Reading a minibinder's interface with the sulfurtransferase TusC

The target is TusC from Gammaproteobacteria: MNKPKTKKLLFLFRHAPYGSALAKEGIDAVLAASAYDQDLSVLFMDDGVFQLLKHQKPDDIEEKNIINILSAFTLYDIQSLFVCQESLAERGLRNTDIAIGINIVAHNTVSQLLSQQDHILSF

The starting binder has 69 residues: DEFSVEIYSKNYKIIAYFTKKKNKITADFYIYDKDGKLIAYKYASAKLKDPKKNKVVIKVLLDFILGLD

Modelled complex:
Amino acid sequence: MNKPKTKKLLFLFRHAPYGSALAKEGIDAVLAASAYDQDLSVLFMDDGVFQLLKHQKPDDIEEKNIINILSAFTLYDIQSLFVCQESLAERGLRNTDIAIGINIVAHNTVSQLLSQQDHILSF
Amino acid sequence: DEFSVEIYSKNYKIIAYFTKKKNKITADFYIYDKDGKLIAYKYASAKLKDPKKNKVVIKVLLDFILGLD
Repeated sequence: MNKPKTKKLLFLFRHAPYGSALAKEGIDAVLAASAYDQDLSVLFMDDGVFQLLKHQKPDDIEEKNIINILSAFTLYDIQSLFVCQESLAERGLRNTDIAIGINIVAHNTVSQLLSQQDHILSF
Repeated sequence: DEFSVEIYSKNYKIIAYFTKKKNKITADFYIYDKDGKLIAYKYASAKLKDPKKNKVVIKVLLDFILGLD
């Protein structure tokens, strides 16, 4: 049996979800990548933290979809989900503003996560 | 329907520009070394049978990325 080396892939979200399909493309890419038998991590930082809000119903924004997104990640056994604590703090967001099931990590841990990856895909 | 993805690897940075049309997706890959010098360009395209599904996008990305190693 020839088994290729497992790579560590991190999907990085740095942009707010508004006005662009890029966040949706990134989320779909994470879900599809789960079939590639690689070590997947997801990190939200900078303006990407706005994708994680437990926001109610903005008119043209799919922010209520975060619960559906996290449910899908759980279904596909994607458990290495992280959000940058400093990015939240800089934007006046508290841990209680963020959907549950995401690991809130400090900047030093973010740096360690990024340095451990074979490839970082930034959306 | 255009977007870009930045890919950071140990030896290089890649910027992939995707264009989604009704029945196909194209990707232009620009590969830069650690010093920021453009060292390669690659082009890829794939048919979209269902534009609501993005498995084609990740296939193009992963085939490219995993082929680098």

The site combines a helical face of the target (including Glu25, Ala29, Ala32, Ala33 and Tyr36) with strand residues (including Phe11 and His119 through Phe123). The binder's first strand pairs with target Ile120 and Ser122 through backbone hydrogen bonds, while its helix lies across both parts of the site. Every structure and binding outcome here comes from computation, not measurement. Edits always name binder residues, and the starting design is the current lead as we begin.

1. What happens with F3R, I58W and L66T? Binder Phe3, in the first strand, rests against target Leu22 and Glu25. In the helix, Ile58 meets target Phe11, Ala29, Ala32 and Ala33, and Leu66 meets target Lys7. The variant is predicted to weaken binding. Arg3 forms a salt bridge with Glu25 and Thr66 touches Gln38, while Trp58 leaves Phe11 and Ala33 for target Glu25, Asp28 and Phe123. The large ring may fit poorly, though any of the edits could be responsible.

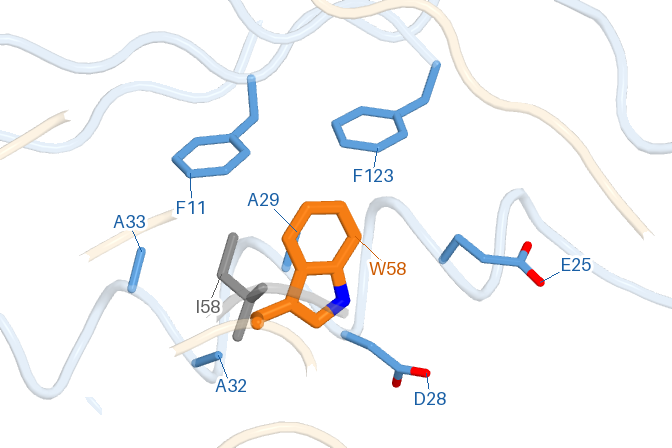
I58W near target Phe11, Glu25, Ala29 and Phe123, with the old side chain gray, the new one orange and target residues blue. Throughout, dashed lines are the polar contacts of just the one model drawn; the text follows the consensus of the predictions, so the two can differ.

2. How do Y8F, Y17N, I58S and D69N fare? Binder Tyr8 pairs with target Ile120, Tyr17 has no lasting contact, Ile58 covers the target's alanines, and the terminal Asp69 binds target Lys7 and His119. This set is predicted to be advantageous and becomes the current lead. Phe8 keeps the pairing, neither asparagine holds the target, and Ser58 hydrogen-bonds to the backbone of target Ala29. A small polar group may suit that close approach, but its contribution is not isolated.

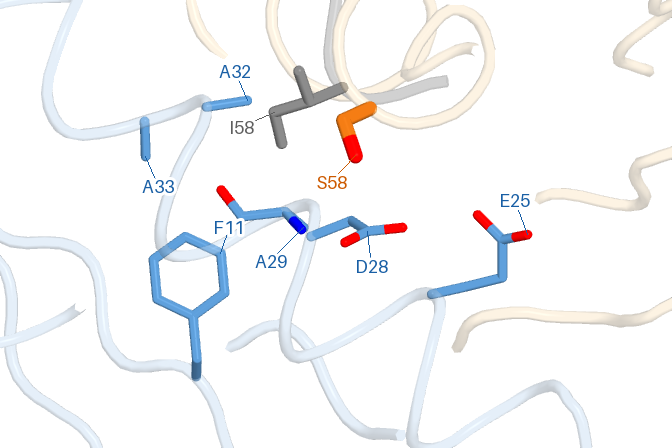
I58S beside target Phe11, Ala29, Ala32 and Ala33.

3. What follows from V5M, L62V and I65F? Binder Val5 sits against target Phe123. On the helix, Leu62 touches target Ala32, Ala33 and Tyr36, and Ile65 touches target His119. The combination is predicted to be severely damaging, and no reliable bound arrangement emerges. Enlarging two nonpolar side chains while shortening a third could spoil the fit.

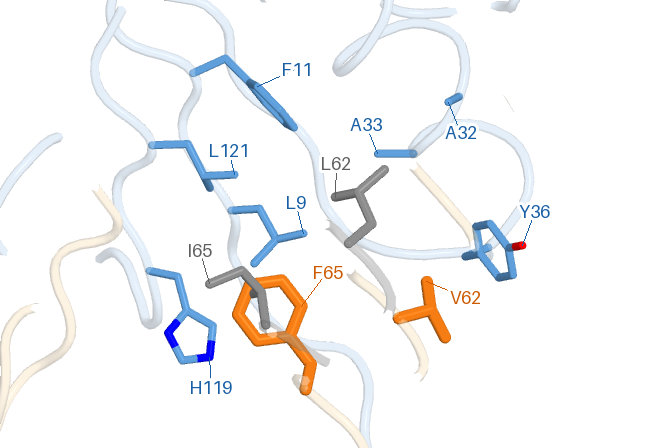
L62V and I65F with target Phe11, Ala33, Tyr36, His119 and Leu121.

4. Does D63E change anything? Asp63, on the binder's helix, hydrogen-bonds to target Tyr36. The edit is predicted to be tolerated, with no clear gain, so the current lead stays. Glu63 keeps the charge but only grazes Tyr36, suggesting that the hydrogen bond matters little here.

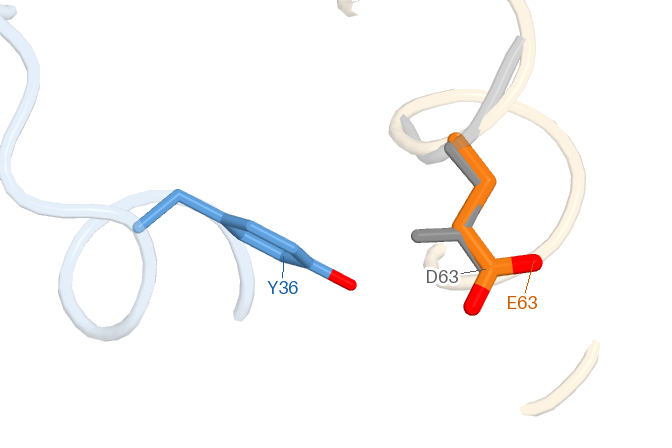
D63E next to target Tyr36.

5. What about F3Y, V5I, K59R and I65P? Binder Phe3 touches target Glu25, Val5 meets Phe123, Lys59 brushes Tyr36, and Ile65 meets His119. Binding is predicted to weaken sharply, and the binder's placement becomes uncertain. Proline lacks the backbone NH that a helix needs, making Pro65 a suspect, although Val5 changes here too.

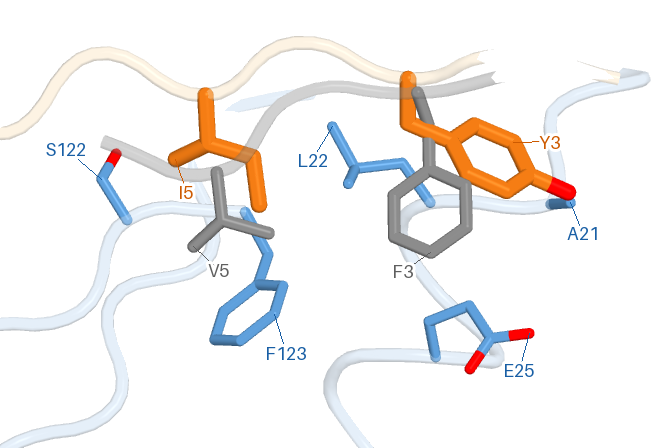
F3Y and V5I near target Leu22, Glu25 and Phe123, with the variant laid onto the earlier design's pose.

6. Where do S4W, V5Q and D63Q lead? Binder Ser4 lies just within reach of target Leu22, Val5 rests on Phe123, and Asp63 bonds to Tyr36. The variant is predicted to be highly damaging, leaving no dependable complex to inspect. Polar glutamine may be a poor partner for the Phe123 ring, or tryptophan may crowd the strand.

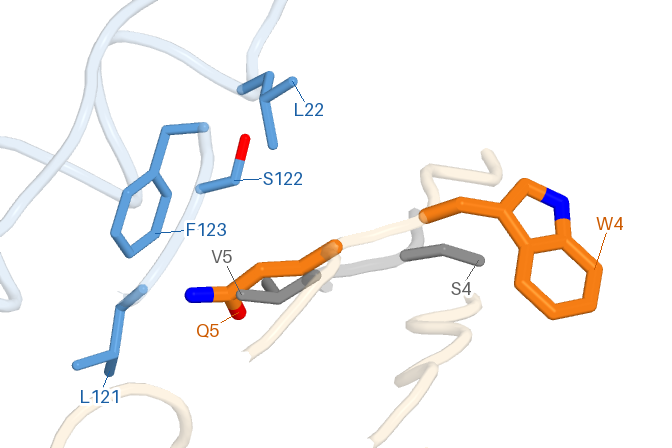
V5Q and S4W near target Leu22, Ser122 and Phe123.

7. What is the effect of E6N, I7Y, K20A and L68N? Binder Glu6 pairs with target Ser122, and Ile7 contacts target Leu121. Lys20, in the second strand, forms a salt bridge with target Glu25, and Leu68 skims target His119. Together the edits are predicted to weaken binding greatly, with no trustworthy docking. One possibility is that tyrosine is too large for the space beside Leu121.

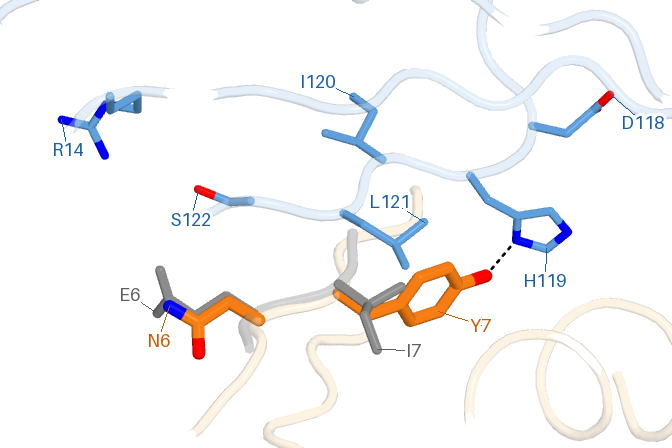
E6N and I7Y by target Arg14, Ile120, Leu121 and Ser122.

8. How does the binder respond to V5L, E6L, F8R and L66R? Its Val5, Glu6 and Phe8 meet target Phe123, Ser122 and Ile120, respectively, while Leu66 nestles among target Lys7, Leu9, Tyr36 and Gln38. These edits are predicted to be very damaging, and the binder finds no convincing position. Both arginines put charge where nonpolar side chains made contact, which may be costly, especially near the target's positive Lys7.

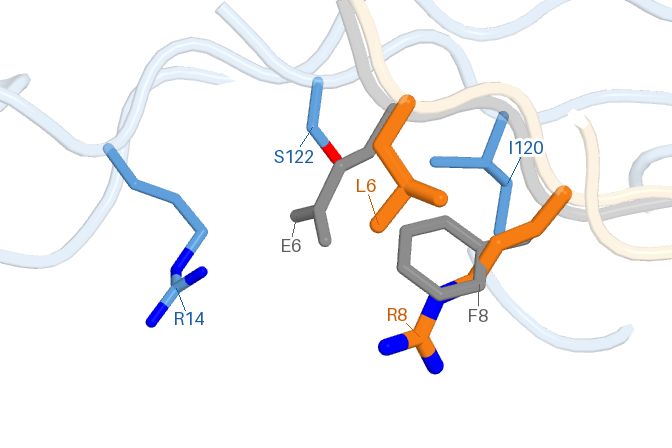
F8R and E6L with target Arg14, Ile120 and Ser122.

9. What does K59M do? Lys59, on the binder's helix, makes only glancing contact with target Tyr36. The swap is predicted to be tolerated, and the current lead is unchanged. Met59 is just as peripheral, so the charge here seems unimportant. Binder Leu66 also loses its contact with target Lys7, at no evident cost.

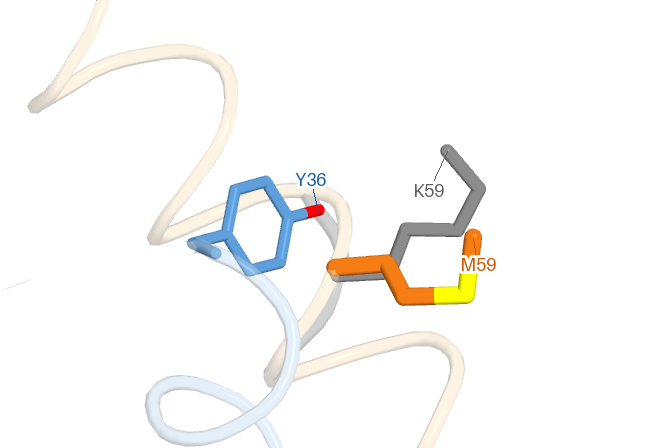
K59M near target Tyr36.

10. What comes of E6K, S9T and K20R? Binder Glu6 pairs with target Ser122, Ser9 hydrogen-bonds to His119, and Lys20 bridges to Glu25. Predicted binding stays about level, and the edits are not kept. Lys6 retains the pairing, Thr9 leans on His119, and Arg20 hardly reaches Glu25. The charge reversal is probably tolerated because the pairing uses backbone atoms.

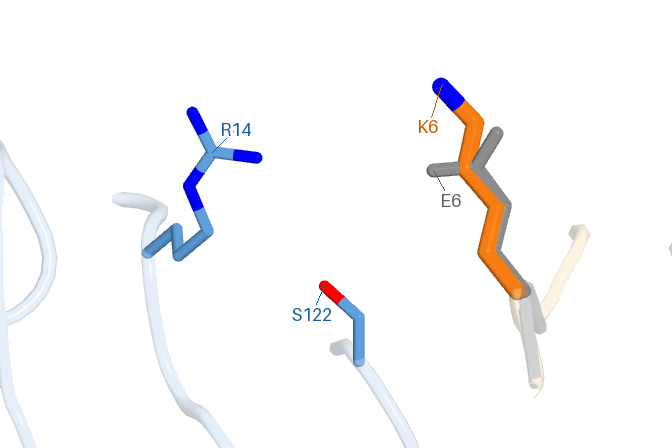
E6K beside target Arg14 and Ser122.

11. How about K20L, Y43F, V60I and L62I? Binder Lys20 holds its salt bridge, Tyr43 and Val60 have no persistent target contact, and Leu62 covers target Ala32, Ala33 and Tyr36. The variant is predicted to be tolerated but does not displace the current lead. Ile62 trades Ala32 for target Phe11, and the other three new residues stay off the target. The salt bridge therefore looks dispensable.

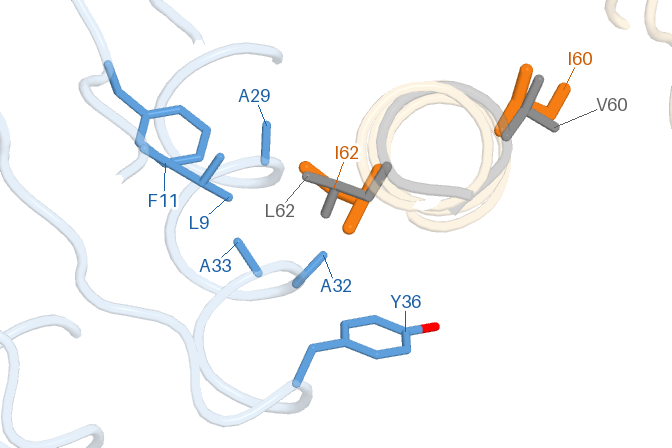
L62I and V60I near target Phe11, Ala32, Ala33 and Tyr36.

12. What results from F3K, S4I, I7V and S58Y? Binder Phe3 touches target Glu25, Ser4 grazes Leu22, Ile7 meets Leu121, and Ser58 bonds to Ala29. The edits are predicted to weaken binding. Lys3 and Val7 keep those partners, Ile4 loses contact, and Tyr58 hydrogen-bonds to target Glu25 while touching Asp28, Ala29 and Phe123. As with Trp58, the added contacts may not offset the bulk, though both variants also replace Phe3 with a positive residue.

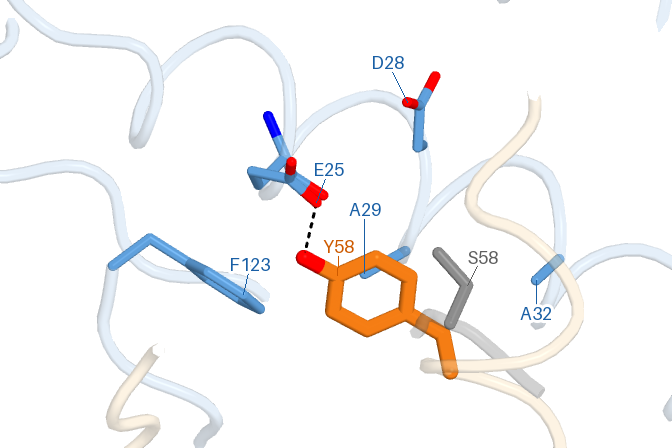
S58Y among target Glu25, Asp28, Ala29 and Phe123.

13. What do E6M, K20M, K59M and L66Y bring? Binder Glu6 pairs with target Ser122, Lys20 bridges to Glu25, Lys59 brushes Tyr36, and Leu66 touches Lys7, Leu9, Tyr36 and Gln38. This variant is predicted to be damaging. Met6 keeps the pairing, the other methionines make no lasting contact, and Tyr66 retains only Tyr36 and Gln38. Binder Asp63 loses its hydrogen bond. Since the other three positions have tolerated edits, tyrosine's bulk is the likeliest cause.

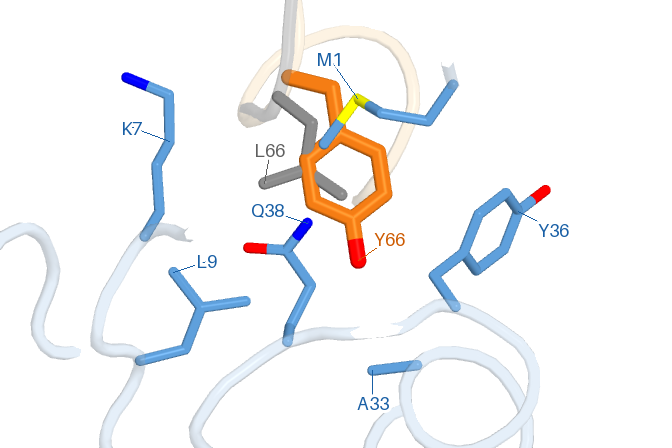
L66Y with target Lys7, Leu9, Tyr36 and Gln38.

14. What does V57A do? Val57, on the binder's helix, lies against target Glu25. The edit is predicted to strengthen binding and joins the current lead. Ala57 scarcely touches Glu25, which now hydrogen-bonds to binder Asn54, while binder Leu61 loses target Phe123. Alanine favors helices and may also leave the charged glutamate more room.

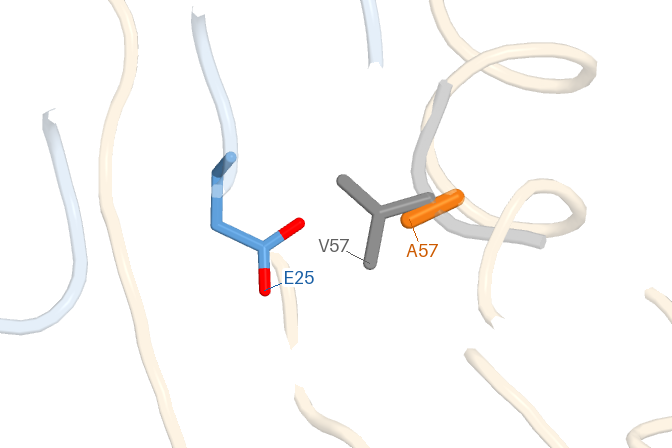
V57A beside target Glu25.

15. How do I25V, D63E and I65T fare? Binder Ile25, in the third strand, makes no steady contact, Asp63 bonds to target Tyr36, and Ile65 meets target His119. The trio is predicted to be advantageous and is carried forward. Val25 stays off the target, Glu63 both bonds to and rests on Tyr36, and Thr65 touches His119 and Leu121. Binder Leu61 and Leu62 gain target Phe123 and Phe11, respectively. D63E alone was neutral earlier, so the smaller Thr65 may let the helix settle, though this is not isolated.

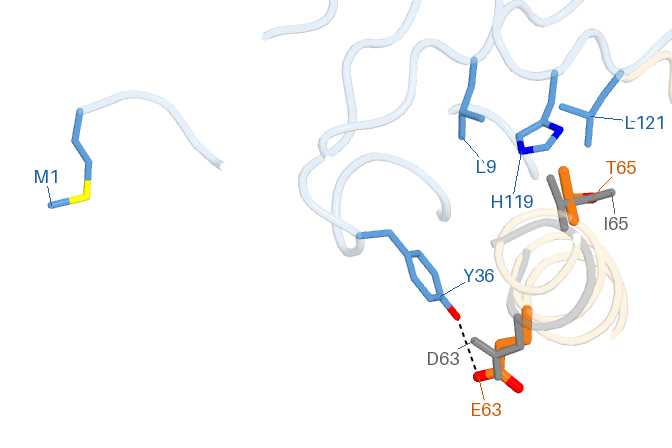
I65T and D63E with target Tyr36, His119 and Leu121.

16. What happens with L62I alone? Binder Leu62 now touches target Phe11, Ala32, Ala33 and Tyr36. The edit is predicted to be tolerated, without improving on the current lead. Ile62 keeps all but Ala32, suggesting that either isomer can fill this nonpolar patch.

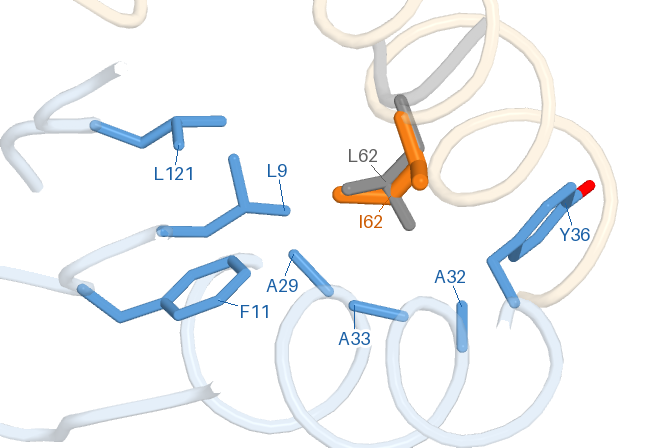
L62I against target Phe11, Ala32, Ala33 and Tyr36.

The best design is variant 15, carrying Y8F, Y17N, I25V, V57A, I58S, D63E, I65T and D69N. It is predicted to bind far better than the start, with a confidently modelled interface: DEFSVEIFSKNYKIIANFTKKKNKVTADFYIYDKDGKLIAYKYASAKLKDPKKNKVASKVLLEFTLGLN

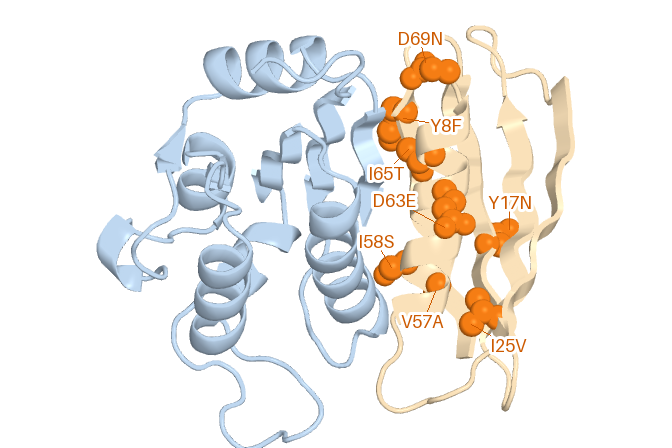
The final complex, with the target pale blue, the binder pale orange and side chains that differ from the start as orange spheres.

The predictions favor a binder whose positions 6 and 8 pair with the backbone of target Ser122 and Ile120, with Val5 against Phe123. Every variant that replaces Val5 loses its modelled placement, though always alongside other edits. On the binder's helix, they favor aliphatic side chains: Leu61 against target Leu121 and Phe123, leucine or isoleucine at 62 over Phe11, Ala33 and Tyr36, and Leu66 by Leu9 and Tyr36.

Smaller residues are favored at binder positions 57, 58 and 65, facing target Glu25, Ala29 and His119, although only Ala57 is shown to help by itself. The charges at binder positions 6, 20 and 59 appear negotiable. On the evidence of combined edits, the predictions argue against aromatic rings at 58, 65 and 66, proline in the helix, and arginine in place of Phe8 or Leu66.